# A nanobody against an Oxalobacteraceae OmpA family protein

The starting design was a 126-residue nanobody set against an OmpA family protein from Oxalobacteraceae, whose sequence here may cover only one domain. All structures and binding effects below were computed, and only experiments could confirm them.

Target sequence: MYKTYHLAVAFLLVAASHVVSAQAEYQGTPVSTTVFILFANGSTAFRPTTASVETLLNARDAAMVTIRGRTSTNTPTAQDEALALARATAARAYLIRQGVSPLKIMVNYASASDFIADNATAAGRLENQRVEIDLVHVPSNLKESQQ

Starting nanobody: QVQLQESGGGLVQAGGSLRLSCAASGGNIDDYVLAWFRQAPGKAREFAAGIIWIIDDADYEDSVKGRFTISRDNAKNTMYLQMNSLKPEDTAVYYCAALRLIPPFSWTKASSYDYWGKGTQVTVSS

Folding the sequences together gives this model.
């Protein structure tokens, strides 16, 4: 018999008669991994840490990659939105150079929002000026018990 | 896992200068925030200055701004603290500390730091 999974997007799997075997076609629950990349004030230089480089190698086999560019400013402006977009664009360019298909990369950007630290402090602003890269993987499950 | 070794502490007259060093080994230093904490007699260990290594960006506790400068030498995996215009109130044991760069993190709180040096004594005489 078969096992079925739930997806944020997708799905999928069968009748009794015949046990053995197992069968095909359902997908595992999507798994999300988030990588954070910080930027110096006003910078768009994409500088992943060694640990981030290693994790981002997994982007090649992700089903979807979402990049979120952010700023630490208090008031949204066109310049800050352009900065958020430029950060996300730098991350996208990096992933394409690493062999990730452009067709599975989605870019999102916003200024002065989605803070993860206290934006009233200089230390917190350094955490908020960032890109988040979400890697979504769908595990491949074959329905077999091996024995 | 990173190992940290401080040096450069000593006795200095008020108004003088010292430069502390923190040599890091045993890890990929780009993966860390490094910081200087200090502990005055009878007080809690307090943040003085910190640096996000990969972006070379720093922040300071208000009482040391303008007098202390944190910097790095990436080739030597060494962080420095240049301390100018020293005051008797700066007398403390100074610790180098490291915290993994995984946001969100509270980089001014000592409890966030996983790796610590042994400390180096700074004494400012009046």
């Amino acid at each position: 018999m078969y096992k079925t999974y739930h997806l944020a997007v997708a799905f999928l799997l069968v009748a009794a008669s015949h046990v053995v075997s197992a069968q095909a076609e359902y997908q595992g629950t999507p798994v999300s991994t988030t990588v954070f990349i910080l930027f110096a004030n006003g910078s768009t230089a994409f500088r992943p840490t060694t640990a981030s480089v290693e994790t981002l190698l997994n982007a090649r086999d992700a089903a979807m990659v979402t990049i979120r560019g952010r700023t630490s400013t208090n008031t949204p402006t066109a310049q800050d939105e352009a900065l958020a977009l430029a950060r996300a664009t730098a991350a996208r360019a990096y992933l394409i150079r690493q062999g990730v298909s452009p067709l599975k990369i989605m870019v999102n950007y916003a200024s002065a929002s989605d803070f993860i630290a206290d934006n009233a402090t200089a230390a917190g602003r350094l955490e908020n000026q960032r890109v988040e890269i979400d890697l979504v993987h769908v595990p491949s499950n074959l329905k077999e018990s091996q024995q | 896992q990173v190992q940290l070794q401080e040096s450069g502490g000593g006795l200095v007259q008020a108004g003088g200068s010292l430069r502390l060093s923190c040599a890091a080994s045993g890890g990929n230093i780009d993966d860390y925030v490094l910081a200087w904490f200090r502990q005055a007699p009878g007080k809690a260990r307090e943040f003085a200055a910190g640096i996000i290594w990969i972006i070379d960006d720093a922040d300071y506790e208000d009482s040391v701004k303008g007098r202390f400068t944190i910097s790095r030498d990436n080739a030597k995996n060494t962080m420095y603290l240049q301390m100018n215009s020293l005051k008797p109130e700066d007398t403390a044991v100074y610790y180098c500390a490291a915290l993994r760069l995984i946001p969100p993190f509270s980089w001014t709180k000592a409890s966030s730091y996983d790796y610590w040096g042994k400390g180096t004594q700074v004494t400012v005489s009046s």

Numbering is sequential along each chain and follows no antibody scheme. In CDR1, Asn28 rested on target Thr50, and Asp31 hydrogen-bonded to target Thr49 and the backbone of Thr50 and Ala51. In CDR2, Ile54 and Ile55 lay on target loops, while Ile52, Asp57 and Asp59 met the helix carrying target Ala123 and Leu126. CDR3 spanned that helix, target Ile116 and the strand carrying target Phe36 and Leu38.

Each variant was made from, and compared with, the best design so far, called the current lead.

## Leu52, Pro54 and Phe101

With leucine in place of Ile52, proline in place of Ile54 and phenylalanine in place of Leu101, predicted affinity was greatly diminished. Leu52 kept target Leu126, and Phe101 reached target Thr49 as well as Leu38, but Pro54 let go of Thr49. The hydrogen bonds from Asp59 and Trp107 to the target Ala123 backbone vanished, as did Pro104's contact with target Ile116, suggesting that the loops had shifted.

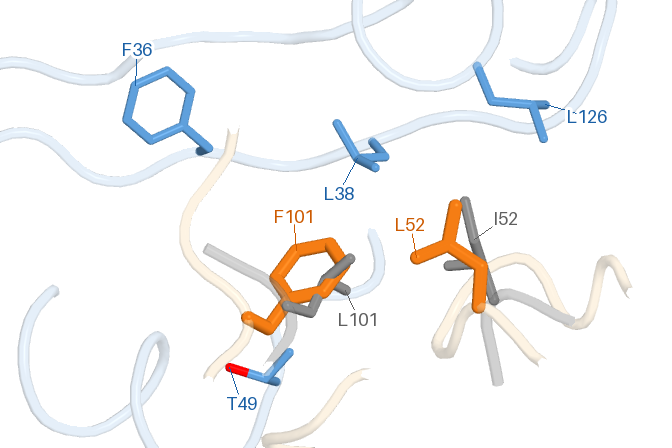
Phenylalanine in place of Leu101 and leucine in place of Ile52 near target Leu38, Thr49 and Leu126, with old side chains gray, new ones orange and target residues blue. Each close-up shows one of several predicted models, with close polar atoms joined by dashes; the text goes by what most predictions agree on, which may be fewer bonds.

## Asp55, Thr104 and Trp108

Once it carried aspartate in place of Ile55, threonine in place of Pro104 and tryptophan in place of Thr108, the nanobody was predicted to bind far more loosely. It could not be placed reliably on the target. Ile55 had covered target Leu38, Phe39 and Ala40, a nonpolar patch that probably suits a charge poorly, while Thr108 had only grazed target Ala123.

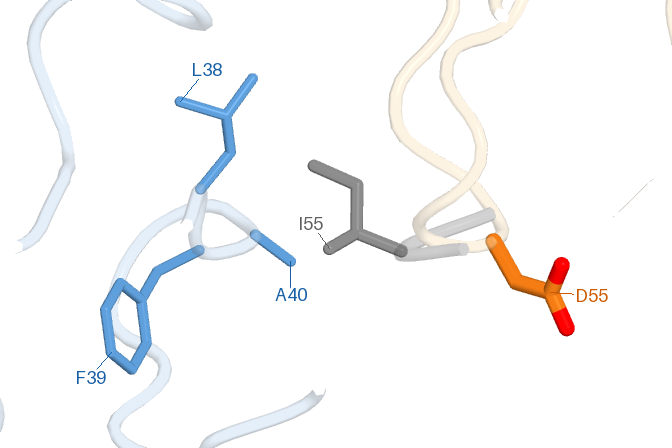
Aspartate in place of Ile55, laid onto the earlier pose beside target Leu38, Phe39 and Ala40.

## Gly54, Val55 and Asn59

When glycine was put in place of Ile54, valine in place of Ile55 and asparagine in place of Asp59, predicted affinity fell sharply. Gly54 traded packing on target Arg47 and Thr49 for a backbone hydrogen bond with target Ala40. Val55 left its patch for target Leu126, and Asn59 lost the hydrogen bond to target Ala123. CDR2 appeared to have slipped from its seat.

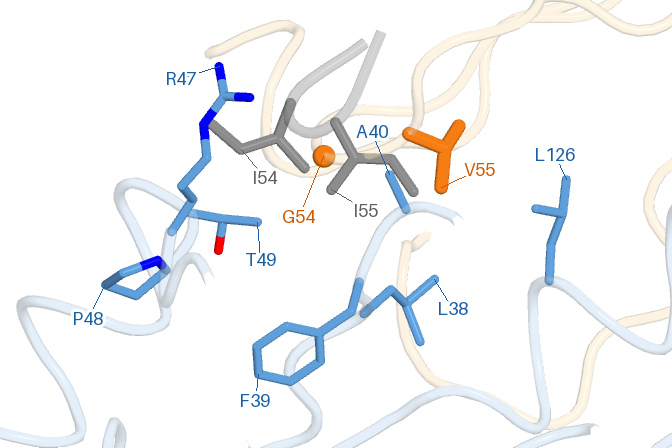
Valine in place of Ile55 and glycine in place of Ile54, with target Leu38, Ala40, Arg47, Thr49 and Leu126.

## Thr55, Arg104 and Ser105

Threonine in place of Ile55, arginine in place of Pro104 and serine in place of Phe105 left predicted affinity far below the current lead's. No dependable binding geometry emerged. The old side chains had offered nonpolar surface to target Leu38, Ile116 and their neighbours, and making them all polar together may have removed too much.

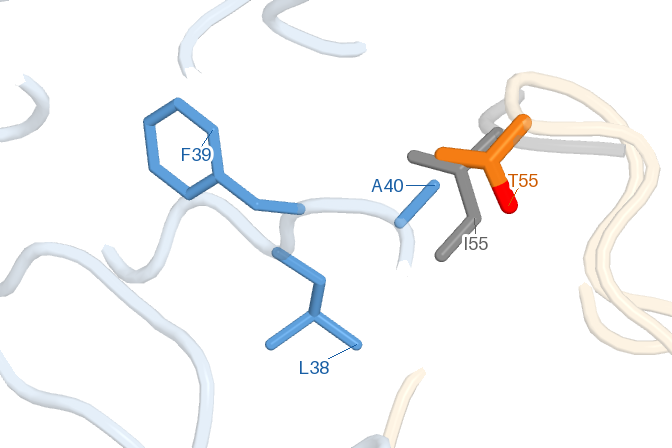
Threonine in place of Ile55, superposed on the earlier pose near target Leu38, Phe39 and Ala40.

## Phe57, Tyr101 and Leu103

With phenylalanine in place of Asp57, tyrosine in place of Leu101 and leucine in place of Pro103, the nanobody was expected to bind much more loosely. Phe57 stayed on target Leu126, Tyr101 added target Thr49 and a hydrogen bond to the Leu38 backbone, and Leu103 extended to target Ile116 and Glu127. However, Ile55 lost target Phe39 and Ala40, and Asp59 lost its hydrogen bond. The added bulk may have levered CDR2 away.

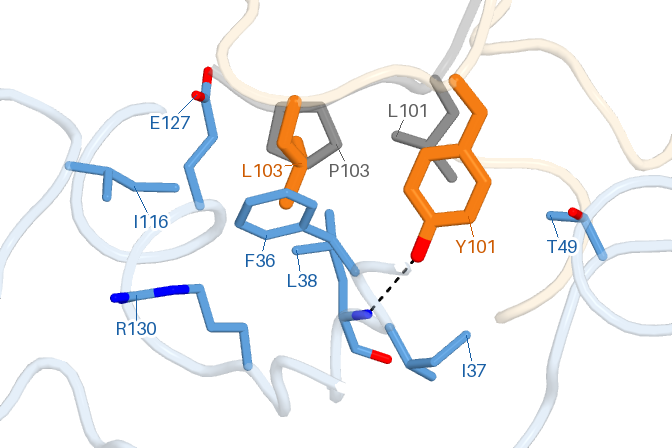
Leucine in place of Pro103 and tyrosine in place of Leu101, among target Phe36, Leu38, Thr49, Ile116 and Glu127.

## Asn31, Val104 and Tyr105

Putting asparagine in place of Asp31, valine in place of Pro104 and tyrosine in place of Phe105 sent predicted affinity steeply down. The complex was too uncertain to read. Asparagine lacks the charge that may have helped Asp31 hold the start of the target helix at Thr50 and Ala51, and Pro104 may have been shaping CDR3 as well as touching target Ile116.

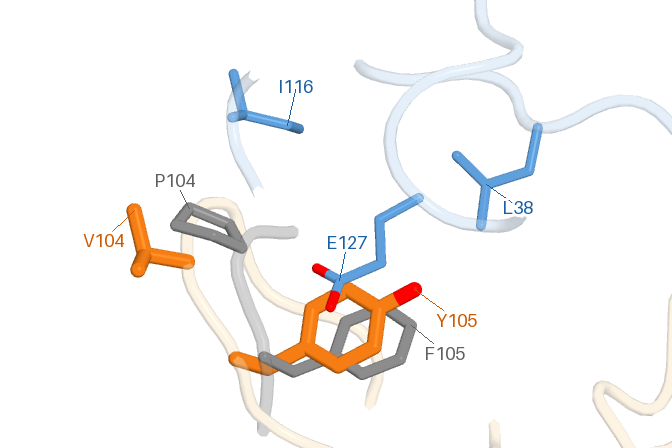
Tyrosine in place of Phe105 and valine in place of Pro104, overlaid on the earlier pose with target Leu38, Ile116 and Glu127.

## Leu55 and Leu107

With leucine in place of both Ile55 and Trp107, predicted affinity was roughly retained, and the current lead stood. Leu55 kept target Leu38 and Phe39 but not Ala40. Leu107 still packed on target Ala123, without tryptophan's hydrogen bond or its reach to target Leu126. Asp59's hydrogen bond and Pro104's contact also went, so these interactions seemed individually less important than the remaining nonpolar cover.

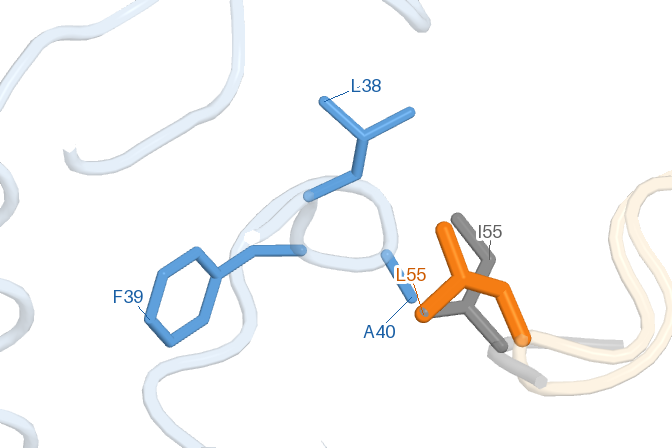
Leucine in place of Ile55 beside target Leu38, Phe39 and Ala40.

## Met55, Ile57 and Val107

Given methionine in place of Ile55, isoleucine in place of Asp57 and valine in place of Trp107, the nanobody was computed to bind far more loosely. Its position on the target was unresolved. Valine may be too short to cover target Ala123 as tryptophan and leucine had, though either CDR2 mutation could also have been responsible.

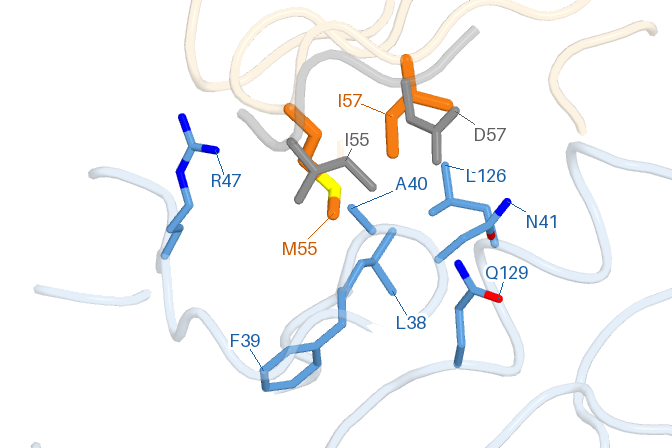
Methionine in place of Ile55 and isoleucine in place of Asp57, with target Leu38, Phe39, Ala40 and Leu126.

## Leu28, Phe52 and Leu54

When leucine went in place of Asn28, phenylalanine in place of Ile52 and leucine in place of Ile54, predicted affinity dropped a long way. The variant settled into no trustworthy arrangement. A ring may have crowded target Leu126, where Ile52 had packed, but there were no new contacts to test that idea.

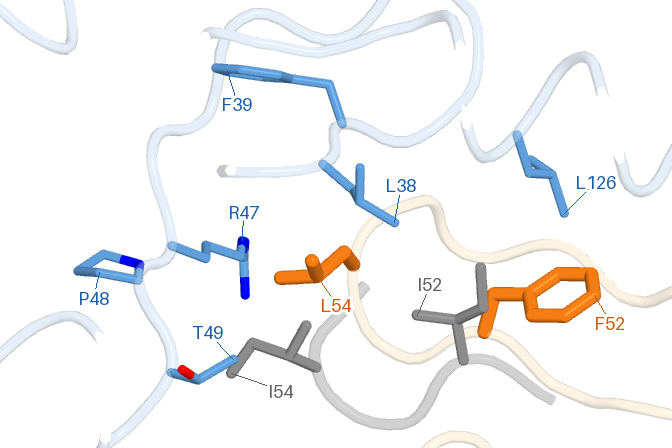
Leucine in place of Ile54 and phenylalanine in place of Ile52, laid onto the earlier pose near target Arg47, Thr49 and Leu126.

## Glu30 and Phe59

Glutamate in place of Asp30 and phenylalanine in place of Asp59 kept predicted affinity about level, leaving the current lead unchanged. Glu30 only brushed target Thr49 and Thr50. Phe59 swapped a hydrogen bond for packing on target Ala123 and Leu126. Trp107 gained target Leu38 and Glu127, but it and Phe105 lost their hydrogen bonds, and Pro104 left target Ile116. Gains and losses apparently cancelled.

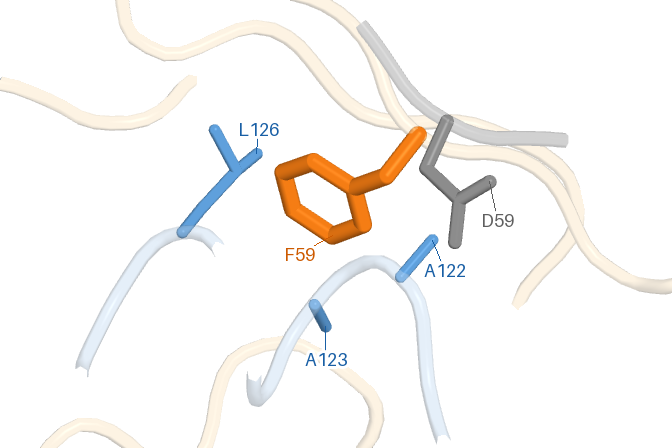
Phenylalanine in place of Asp59 beside target Ala122, Ala123 and Leu126.

## Thr28, Asp54 and Ala114

With threonine in place of Asn28, aspartate in place of Ile54 and alanine in place of Asp114, the nanobody was predicted to bind much more loosely. No convincing complex formed in the model. Target Arg47 might seem to invite an acid at binder position 54, but nothing here supported that. Asp114 had made no steady target contact, although it could have supported the base of CDR3.

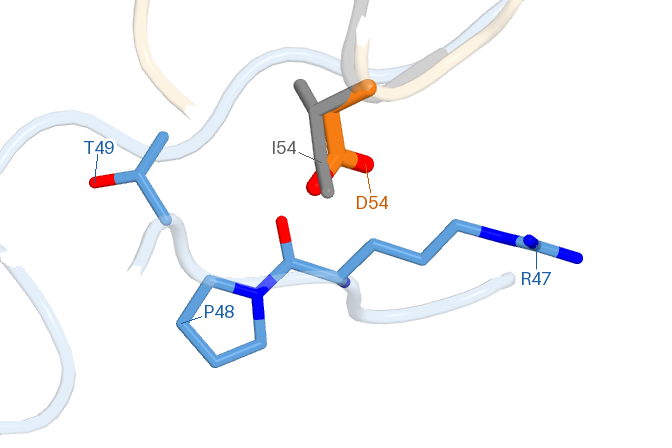
Aspartate in place of Ile54, superposed on the earlier pose with target Arg47, Pro48 and Thr49.

## Thr28, Thr57 and Pro110

When threonine was put in place of both Asn28 and Asp57, and proline in place of Ala110, predicted affinity rose, and this variant became the current lead. Thr28 and Thr57 packed on target Thr50 and Leu126 like their predecessors, Pro110 stayed clear of the target, and Trp107 lost its hydrogen bond. The contacts did not explain the gain. Removing a charge beside target Leu126 or stiffening CDR3 might have helped.

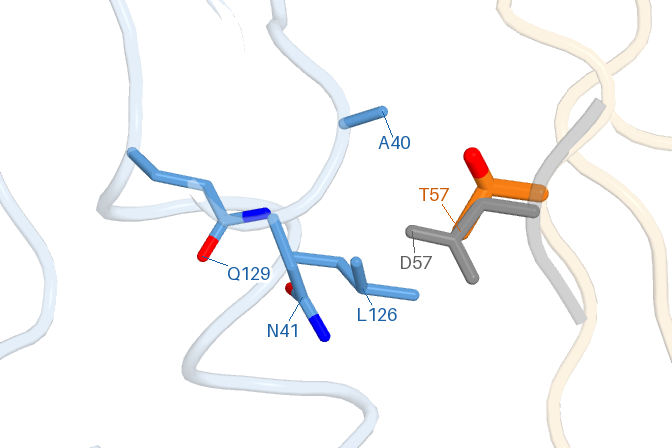
Threonine in place of Asp57, with target Ala40, Asn41, Leu126 and Gln129.

## Glu30, Leu54 and Gln103

Glutamate in place of Asp30, leucine in place of Ile54 and glutamine in place of Pro103 greatly diminished predicted affinity. Leu54 and Gln103 kept their predecessors' partners, and Asp31 gained a hydrogen bond to target Thr50. Glu30 drifted off the target, and Ile52 lost target Leu126. These modest changes hardly accounted for the drop, though a polar amide may sit poorly on target Phe36 and Leu38.

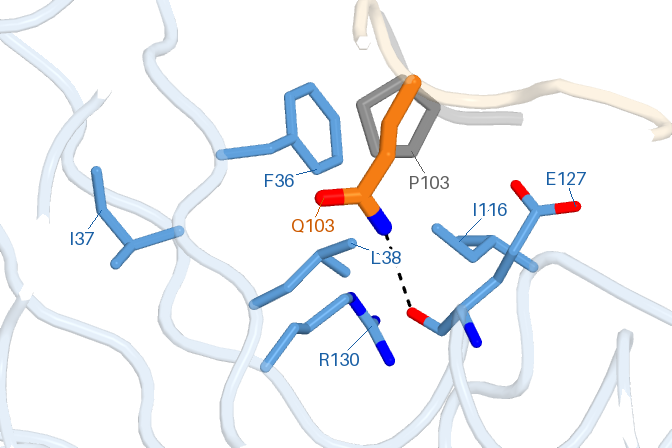
Glutamine in place of Pro103 near target Phe36, Leu38, Ile116 and Glu127.

## Tyr55 and Val59

Once it had tyrosine in place of Ile55 and valine in place of Asp59, the nanobody was expected to bind more loosely. Tyr55 hydrogen-bonded to the backbone of target Leu38 and Arg47 and packed on both, but gave up Phe39. Val59 packed on target Ala122, Ala123 and Leu126, where Asp59 by now made only faint contact. Since phenylalanine had been tolerated at position 59, the tyrosine was the likelier cause.

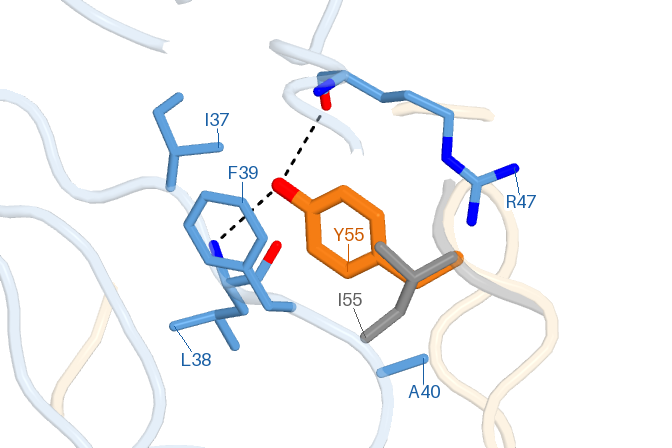
Tyrosine in place of Ile55 among target Leu38, Phe39, Ala40 and Arg47.

## Glu30 and Phe54

With glutamate put in place of Asp30 and phenylalanine in place of Ile54, predicted affinity fell heavily. Glu30 merely skimmed target Thr49. Phe54 packed on target Arg47 and Thr49 as isoleucine had, but neighbouring Ile55 lost target Phe39. Glu30 had appeared earlier in a neutral variant, so the ring was the more probable burden.

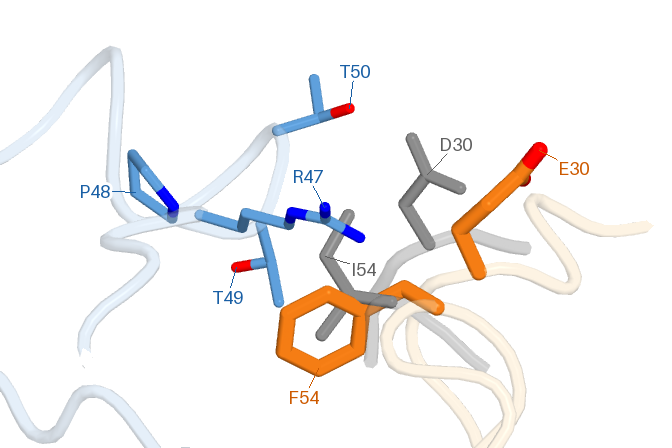
Phenylalanine in place of Ile54 and glutamate in place of Asp30, with target Arg47, Thr49 and Thr50.

## Asn54 and Gln105

Asparagine in place of Ile54 and glutamine in place of Phe105 improved predicted affinity, and the variant became the current lead. Asn54 kept target Thr49 and hydrogen-bonded to the target Arg47 backbone. Its amide can donate to a carbonyl, which no other side chain tried there could do. Gln105 gave up phenylalanine's packing on target Leu38 and Glu127 but kept the backbone hydrogen bond to Glu127. Asp30 gained a hydrogen bond to the target Thr50 backbone, and Trp107 gained packing on Glu127. Neither mutation was tested alone.

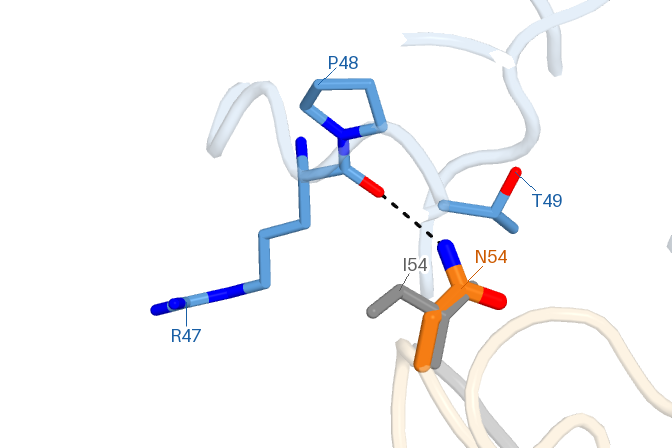
Asparagine in place of Ile54 beside target Arg47, Pro48 and Thr49.

## The final design

The best design overall carried Thr28, Asn54, Thr57, Gln105 and Pro110. It was predicted to bind far better than the starting nanobody, with a confidently modelled interface.

Final nanobody: QVQLQESGGGLVQAGGSLRLSCAASGGTIDDYVLAWFRQAPGKAREFAAGIIWNIDTADYEDSVKGRFTISRDNAKNTMYLQMNSLKPEDTAVYYCAALRLIPPQSWTKPSSYDYWGKGTQVTVSS

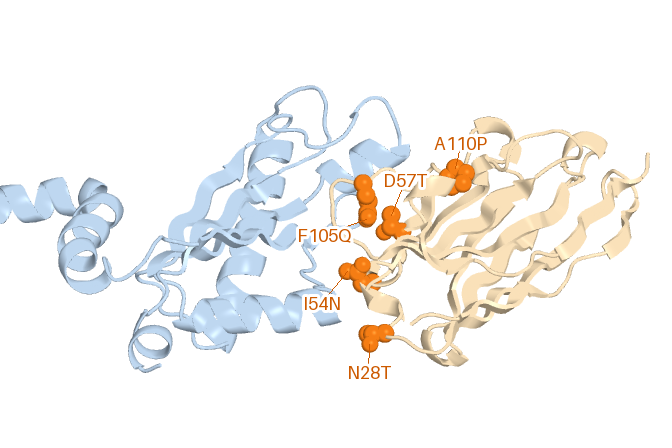
The whole final complex, with the target pale blue, the binder pale orange and the side chains that differ from the start as orange spheres.

## What this target wants from a binder

Mutations always came in groups, so preferences at single positions are inferences. The predictions favored a nonpolar centre over the target's strand and nearby residues: isoleucine or leucine at binder position 55 on target Leu38 and Phe39, Leu101 and Pro103 around target Leu38 and Phe36, and Pro104 on target Ile116. Against the helix bearing target Ala123 and Leu126, they favored Ile52, a small uncharged Thr57 and Trp107, with leucine tolerated at 107 and phenylalanine at 59.

At the edges, the predictions favored hydrogen bonds to the target's backbone. Binder Asp30 and Asp31 held the helix start at target Thr50, with Thr28 packed alongside. Asn54 reached target Arg47, and Gln105 met target Glu127 through its own backbone.

The predictions went against variants that replaced binder Pro103 or Pro104, put aromatic rings at 52, 54, 55, 57 or 101, made position 55 polar, or placed an acid at 54 or 55. Extra contacts from a larger side chain often came with losses by its neighbours and did not in themselves raise predicted affinity.